# Lecture Notes: A Nanobody on a SiaC-Family Phosphoprotein Domain

The target is a SiaC family regulatory phosphoprotein domain-containing protein from Cytophagales.

Target sequence: MDTLYLEATKYTPEVKLDADKGIFELMGSMYPEYCEEFLQPVLAWFGVYRNRPNRETKVSIRLEYINTDCTRTLYNLFLTLKKIPNTRVVWLYPTEGGKDMKEMGEDYAEDLDLPFEIKNVGK

Starting nanobody, numbered sequentially along the chain: EVQLVESGGGLVQPGGSLRLSCAASGGDLSKYNIGWFRQAPGKEREFVAAILGKSGRTAYADSVKGRFTISADNSKNTAYLQMNSLKPEDTAVYYCAKFSNPFDFDWGQGTLVTVSS

Backbone model:
């Protein structure tokens, strides 16, 4: 299955999707005008990936900022990921200003029946 | 209900070009995100490209970047996939789909593209 790479912008995170490695990364800040629309290519990619997923799927999320509308959109991403066997999330939060991001990761982990690891990554 | 019909597939030599069409009826294509997907023999269906209905933003799988261009013509209620510099590994049945809810796809019937010398 082909890889998908979305370059980061001022308003949107970098996205790397690699089916052969089972590695998916979302990194940066997420506050586009249309949050649901931004993730649509990612969700479309996962929508077909789930038919023959990698043995293990590791989803790394490192967001410095996310607005309220995008928190709902990200929740929908996790609902899709929940349907993929052997999937875990690594939620990465910064030390500086990261308390809100840490708590958000903990809220997702509590609300979703999906393995979450909440880790500090420094700055 | 919006219905999608793909067309434009065929046999082409390596390095050639094709333009696929995805015509919509029964609704307004501009309200939806449109994606192209492909399925090679013995493989699972994979993402190729998407165009987002609200913004017109596009996304491409890595192997087709710079070679394929997705577009939409709202006056014709049709999306397109312009495929240039075709390679044998692009051989597949190509499907278009609308998605405004990422958990459900409405697929077309597919159009076969064969890239062979």

The structures are predicted, and every change in binding is a computational model's judgement of those predicted interfaces, not a laboratory measurement.

## CDR3 against the target helices

Trial 1 makes three CDR3 substitutions in the starting design, F99N + P102L + F105I. Together they are predicted to be strongly harmful, so the starting design remains the parent. In the parent, the binder's Phe99 packs against target Gln40 and Ala44, Pro102 against Leu43, and Phe105 against Ala44 and Gly47. With all three replaced, the model no longer finds a placement it trusts, so there are no new contacts to interpret. One plausible factor is Asn99, a polar side chain where an aromatic one had covered Ala44, but the trial cannot separate the three changes.

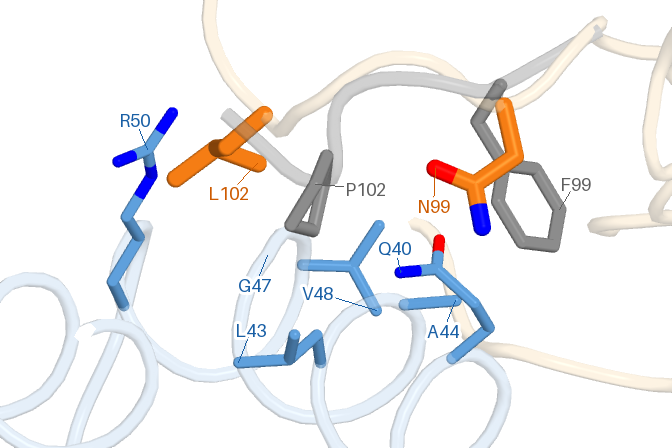
Close-up of P102L and F99N, laid onto the earlier design's pose, with old side chains gray, new ones orange and target residues, including Gln40, Leu43 and Ala44, blue. The close-ups each come from a single predicted structure, whose polar contacts are dashed; some don't hold up in repeat predictions, and the text doesn't count them.

## CDR2 around Glu37 and Pro41

Trial 2 makes one CDR2 substitution, L52M. The modelled interface improves, by a clear margin, and the design carrying Met52 becomes the parent. Leu52 of the binder packs on target Glu37 and Pro41; Met52 keeps both contacts and adds Gln40. The longer, flexible methionine side chain probably covers a little more of this helix surface. The gain comes even though the hydrogen bond from the binder's Asn33 to Gln40 is no longer seen.

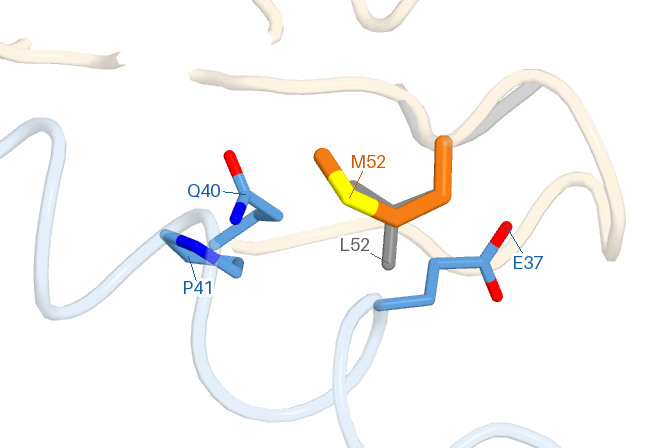
Close-up of L52M beside target residues Glu37, Gln40 and Pro41.

Trial 3 changes a neighbouring CDR2 residue, K54R. It is predicted to be harmless, with no real difference either way, and the parent stays as it is. Lys54 forms a hydrogen bond to target Glu37 through its backbone; in the variant, Arg54 only comes near Glu37. Both side chains are positively charged beside an acidic residue, which may be why the exchange costs so little.

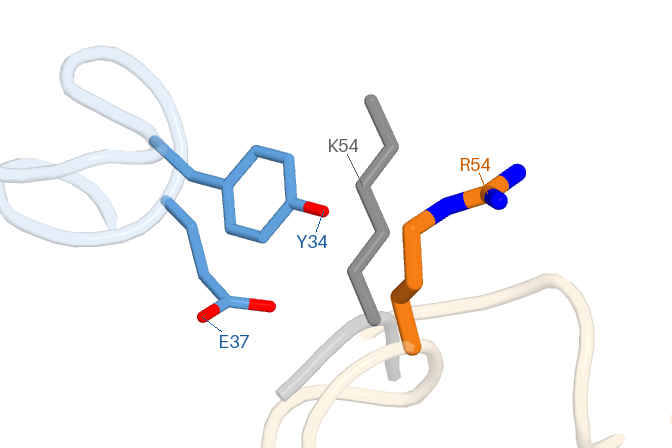
Close-up of K54R beside target residues Tyr34 and Glu37.

Trial 4 combines two CDR2 substitutions with one in CDR3, S55V + R57L + S100H. The modelled interaction gets weaker, plainly though not drastically, and the parent is kept. Ser55 packs on target Tyr34 and hydrogen-bonds to Glu37 through both its backbone and its side chain. Val55 still touches both residues but makes neither hydrogen bond. Arg57 had packed on Phe38, whereas Leu57 merely approaches Glu37; His100 sits close to Glu36 and Gln40 without a firm contact. The binder's Lys54 also loses its backbone bond to Glu37, and Asp62 its packing on Leu4. Valine's inability to hydrogen-bond through its side chain is a likely contributor, but the three changes are not tested apart.

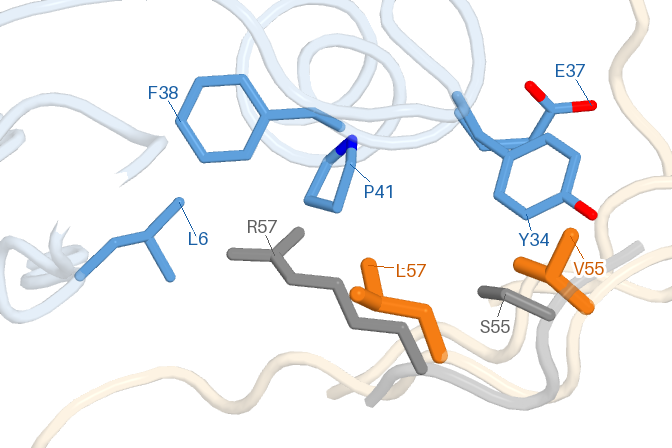
Close-up of S55V and R57L beside target residues Leu6, Tyr34, Glu37, Phe38 and Pro41.

## The far end of CDR3

Trial 5 substitutes one aromatic residue for another in CDR3, F105Y. The prediction shows no meaningful change, and the parent stands. Phe105 packs on target Ala44 and Gly47, while Tyr105 is only loosely in touch with Ala44. Elsewhere, the binder's Gly53 gains a backbone hydrogen bond to Glu37, and its Glu46 comes close to Asp2, a pairing of like charges. These shifts may roughly offset one another, though the contacts do not prove it.

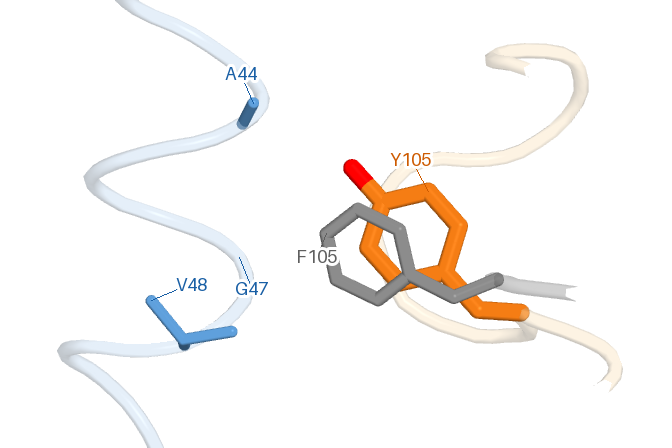
Close-up of F105Y beside target residues Ala44, Gly47 and Val48.

Trial 6 joins two CDR2 substitutions to one in CDR3, G53S + K54R + F103L. The set comes out level with the parent in the prediction, so nothing is carried forward. Ser53 gains a backbone hydrogen bond to target Glu37. Arg54 keeps the one Lys54 had and also packs on Tyr34 and Glu37. Phe103 had lain across Phe46, Gly47, Arg50, Thr80, Lys83 and Ile84; Leu103 instead packs on Leu43 and Ala44, where the binder's Pro102 gives up its own contact with Leu43. Asn101 picks up packing and a hydrogen bond with Glu36. New contacts near Glu37 and Glu36 may compensate for the surface that Phe103 leaves.

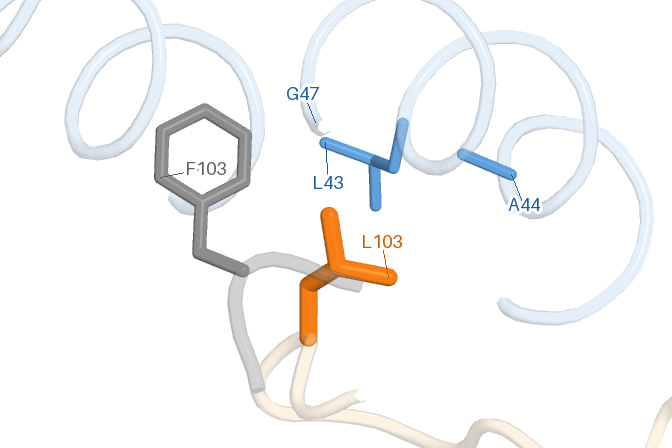
Close-up of F103L, with the old binder laid onto the new pose, beside target residues Leu43, Ala44 and Gly47.

Trial 7 tests one of those changes alone, F103L. It too is expected neither to help nor to hurt, and the parent is unchanged. Leu103 again leaves the broad patch that Phe103 covered and packs on target Leu43, displacing the binder's Pro102 from that residue. Other contacts appear: Lys54 packs on Glu37, Asn101 hydrogen-bonds to Asn76, and Phe105 packs on Val48. The smaller side chain seems to be tolerated because the loop finds other contacts.

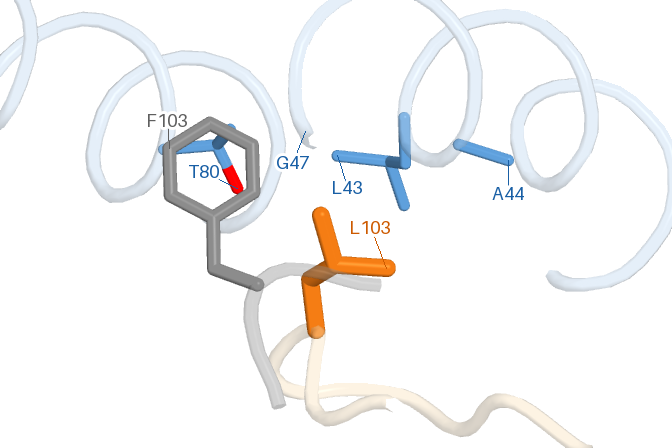
Close-up of F103L alone, with the old binder laid onto the new pose, beside target residues Leu43, Ala44, Gly47 and Thr80.

Trial 8 adds a single hydroxyl group in CDR3, F99Y. The modelled interface deteriorates severely, and the parent keeps Phe99. The direct contacts hardly explain this, since Tyr99 packs on target Gln40 and Ala44 just as Phe99 does. The listed losses are distant: the binder's Asp62 no longer packs on Leu4 or hydrogen-bonds to the backbone of Tyr5. Perhaps the polar hydroxyl is poorly accommodated here, as no hydrogen bond is seen for it.

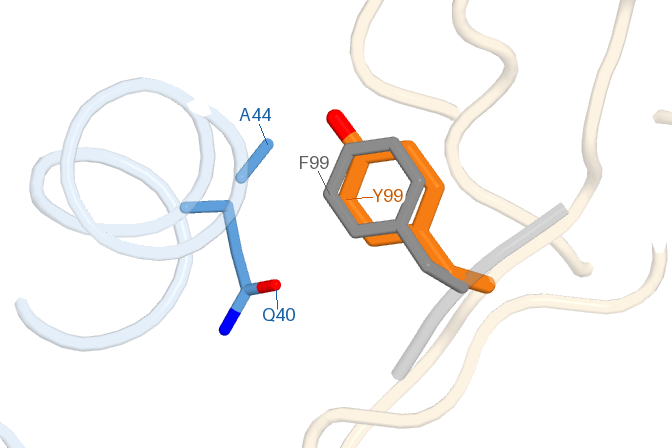
Close-up of F99Y beside target residues Gln40 and Ala44.

## CDR1 and its neighbouring loops

Trial 9 turns to CDR1 with N33D. It is predicted to be harmful, by a clear but not extreme margin, and the parent is retained. Asn33 lies close to target Glu37 and Gln40 without a firm contact. Asp33 does form a hydrogen bond to Gln40, yet the prediction still worsens. A likely reason is charge: aspartate brings a negative side chain near the negative Glu37.

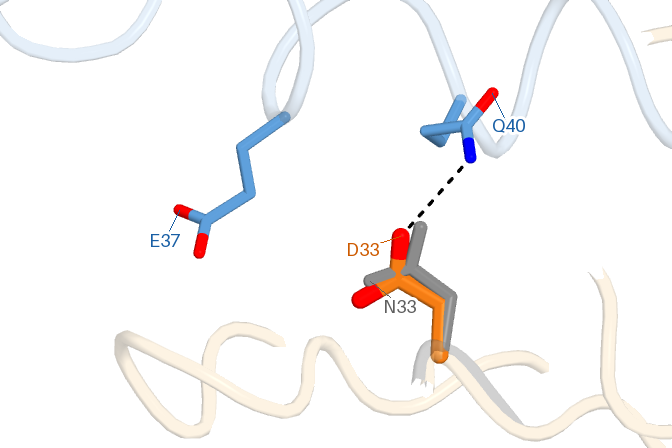
Close-up of N33D beside target residues Glu37 and Gln40.

Trial 10 combines one CDR2 substitution with two in CDR3, K54R + F99I + F105L. The trio comes out clearly ahead in the prediction and becomes the new parent, with Met52 still in place. Arg54 keeps the backbone hydrogen bond to target Glu37 and now packs on Tyr34. Ile99 holds the same two partners as Phe99, Gln40 and Ala44. Leu105 gives up the packing on Ala44 and Gly47 and only grazes Val48. The binder's Asn33 regains its hydrogen bond to Gln40, although Glu46 again sits near the like-charged Asp2. K54R made no difference alone in trial 3, so the gain probably needs one or both CDR3 changes; which one is not resolved. Ile99 at least shows that a compact, nonpolar side chain can serve beside Ala44.

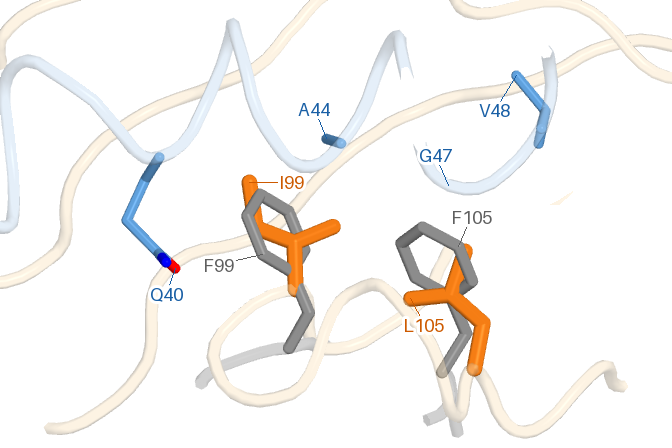
Close-up of F99I and F105L beside target residues Gln40, Ala44, Gly47 and Val48.

Trial 11 returns to CDR1 with N33L. This substitution is expected to hurt badly, and the parent keeps Asn33. In the parent, Asn33 hydrogen-bonds to target Gln40. With Leu33 the model has no dependable placement for the binder, so no replacement contacts can be read. Leucine's side chain cannot form that hydrogen bond, which plausibly matters at a position facing polar Gln40 and Glu37.

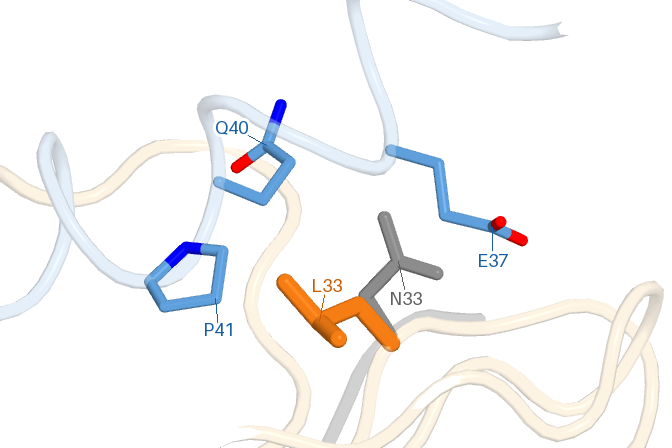
Close-up of N33L beside target residues Glu37, Gln40 and Pro41.

## CDR2 and CDR3 side by side

Trial 12 enlarges a small CDR2 residue, A59L. The modelled interaction becomes much weaker, and the parent is unchanged. Ala59 packs on target Pro41; Leu59 keeps that contact and adds Leu6. Around it, however, the binder's Phe47 loses Ala44, Met52 loses Gln40 and Ser55 loses Tyr34, while Pro102 gains Ala44. The bulkier side chain probably disturbs a close fit, costing its neighbours more than it earns.

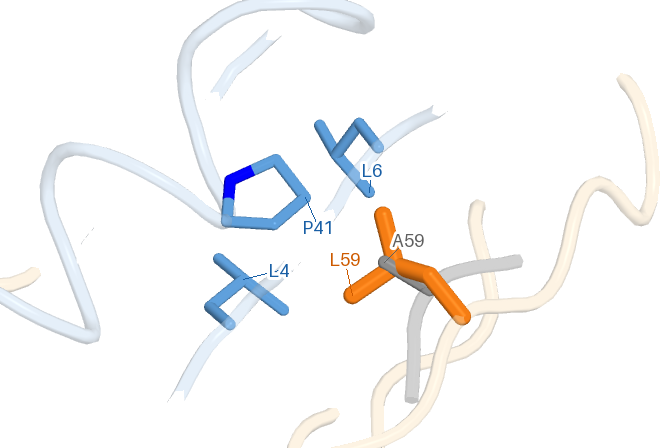
Close-up of A59L beside target residues Leu4, Leu6 and Pro41.

Trial 13 substitutes a CDR3 residue, S100M. It is predicted to be harmless, leaving the interface about as good as before, and the parent stands. Ser100 makes a hydrogen bond to target Gln40 through its backbone; Met100 is merely close to Gln40. Why losing that bond costs nothing noticeable is not clear from the contacts.

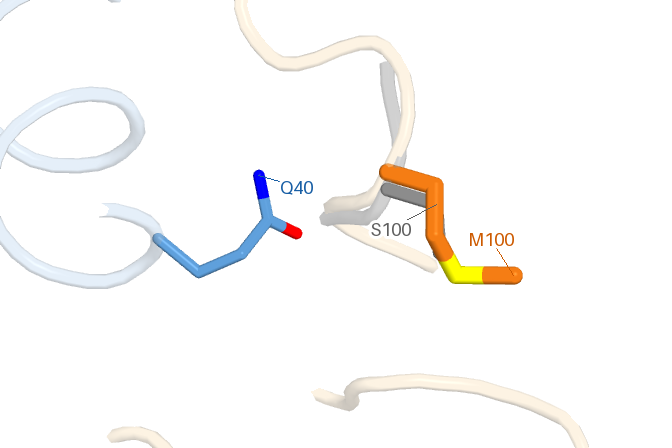
Close-up of S100M beside target residue Gln40.

Trial 14 places three larger side chains across CDR2 and CDR3, S55R + S100Y + P102F. The prediction falls far behind the parent, which is kept. The parent's Ser55 packs on target Tyr34 and bonds to Glu37, Ser100 bonds to Gln40 through its backbone, and Pro102 packs on Leu43. None of this can be followed in the variant, whose position on the target the model leaves uncertain. Added bulk at three contact points is a reasonable suspect, but no single substitution can be blamed.

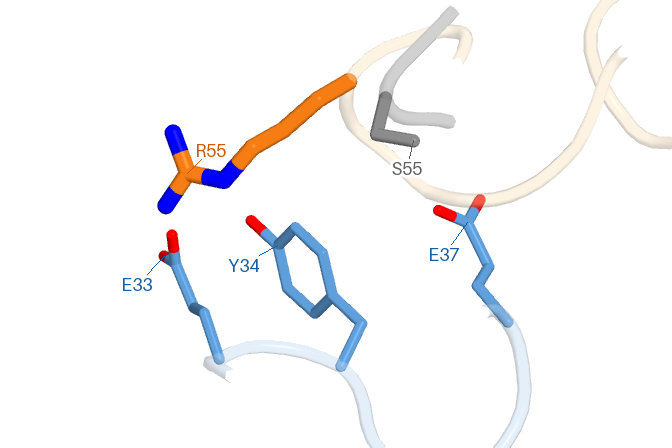
Close-up of S55R, laid onto the earlier design's pose, beside target residues Glu33, Tyr34 and Glu37.

Trial 15 pairs two CDR2 substitutions with one in CDR3, A50L + R54I + I99W. Together they are predicted to be very harmful, and the parent is retained. Ala50 sits near target Pro41, Arg54 packs on Tyr34 and bonds to Glu37 through its backbone, and Ile99 packs on Gln40 and Ala44. The variant yields no reliable arrangement. Tryptophan is much larger than isoleucine and may not fit beside Ala44, though the other two changes could contribute as much.

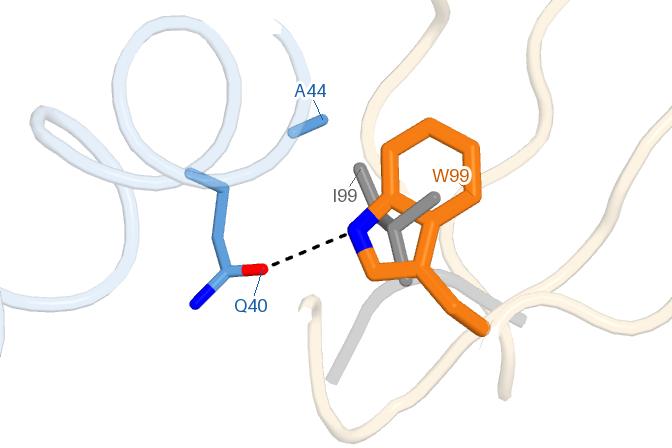
Close-up of I99W beside target residues Gln40 and Ala44.

Trial 16 makes one CDR3 substitution, L105Y. The modelled interface is essentially unchanged, and the parent keeps Leu105. Leu105 only skims target Val48, whereas Tyr105 packs on Gly47 and its side chain hydrogen-bonds to the backbone of Ala44. The additional contacts bring no predicted gain, and they do not themselves show why.

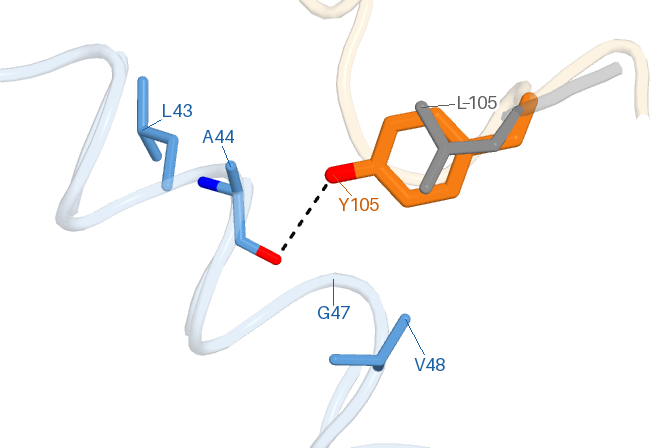
Close-up of L105Y beside target residues Leu43, Ala44, Gly47 and Val48.

Trial 17 sets two CDR2 substitutions beside one in CDR3, G53L + A59L + S100R. The combination comes out far behind in the prediction, so the parent does not change. Gly53 lies near target Glu37, Ala59 packs on Pro41, and Ser100 bonds to Gln40 through its backbone; the variant has no pose secure enough to show what replaces them. A59L was severely harmful alone in trial 12, so its bulk probably contributes here, while the shares of Leu53 and Arg100 remain unknown.

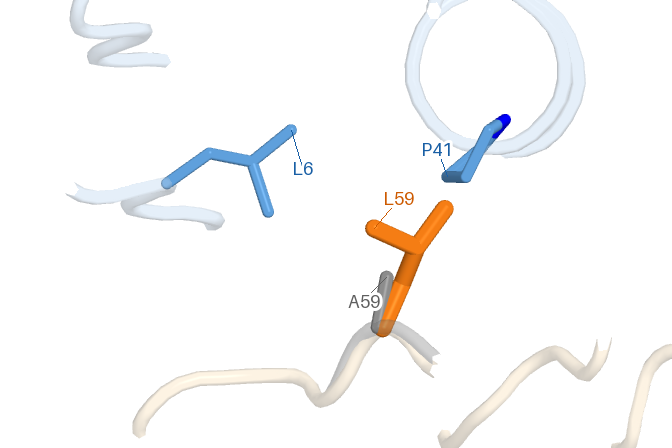
Close-up of A59L, laid onto the earlier design's pose, beside target residues Leu6 and Pro41.

Trial 18 spans the same two loops with G53F + S55D + I99E. The modelled interaction is drastically weakened, and the parent is kept once more. Gly53 and Ser55 both lie at target Glu37, and Ile99 packs on Gln40 and Ala44. The model cannot place the variant with confidence. Asp55 would bring negative charge towards Glu37, and Glu99 would put a charge where a nonpolar side chain had packed; either could hurt, as could the bulk of Phe53.

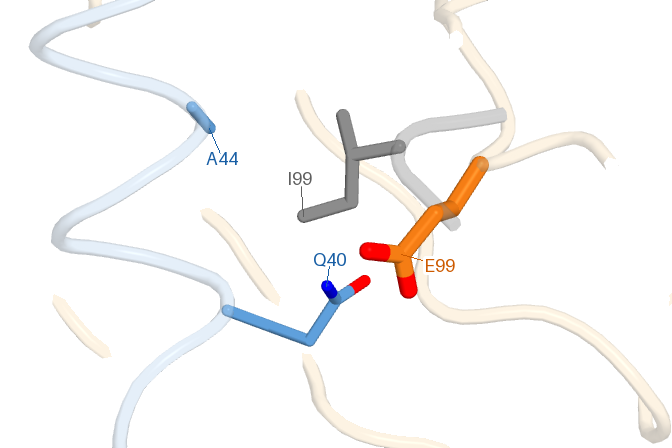
Close-up of I99E, laid onto the earlier design's pose, beside target residues Gln40 and Ala44.

The best design is therefore the parent set in trial 10, which carries L52M + K54R + F99I + F105L and is predicted to bind far better than the starting nanobody.

Final sequence: EVQLVESGGGLVQPGGSLRLSCAASGGDLSKYNIGWFRQAPGKEREFVAAIMGRSGRTAYADSVKGRFTISADNSKNTAYLQMNSLKPEDTAVYYCAKISNPFDLDWGQGTLVTVSS

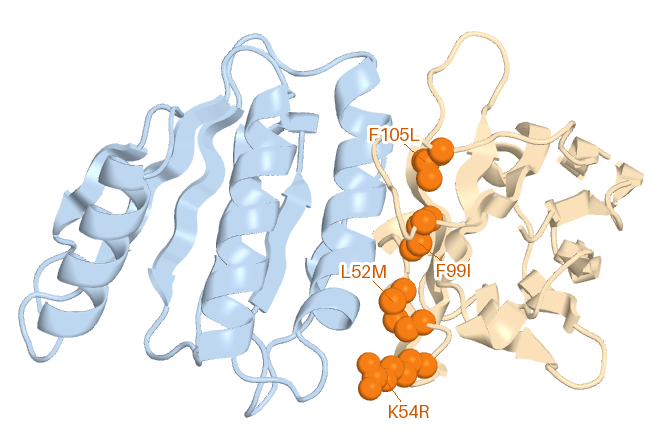
The whole final complex, with the target pale blue, the binder pale orange and the side chains that differ from the start shown as orange spheres.

## What this target wants from a binder

The predictions favor a binder that fits closely along the target helix running through Glu37, Gln40, Pro41 and Ala44. At position 52 they favor a long, flexible, nonpolar side chain: methionine beats leucine in a clean, single-substitution test. At position 59 they favor keeping alanine against Pro41, because leucine is severely harmful even alone.

Position 33 suits a neutral, polar residue. Asparagine can hydrogen-bond to Gln40, while a negative charge is predicted to hurt and a nonpolar leucine to hurt more. Position 99 looks the most demanding in CDR3. Phenylalanine and isoleucine both work beside Ala44, but tyrosine alone is strongly harmful. Asparagine, tryptophan and glutamate appear only in failed combinations, so the case against them is weaker.

Near Glu37, serine at position 55 offers hydrogen bonds that valine, arginine and aspartate did not preserve in any modelled pose, though each arrived with other changes. Lysine and arginine are interchangeable at position 54 when tested alone. Positions 103 and 105 are more forgiving: leucine is tolerated at 103, and tyrosine at 105. Methionine is likewise tolerated at 100.

The framework also contributes, with Phe47 packing on Leu4, Ala44 and Trp45, and Asp62, Ser63 and Lys65 hydrogen-bonding along Asp2, Thr3 and Tyr5. No trial alters these residues, so their importance is inferred from contacts alone. Overall, the predictions advise against added bulk at position 59 and extra negative charge near Glu37, and they show that more contacts do not guarantee a better predicted interface.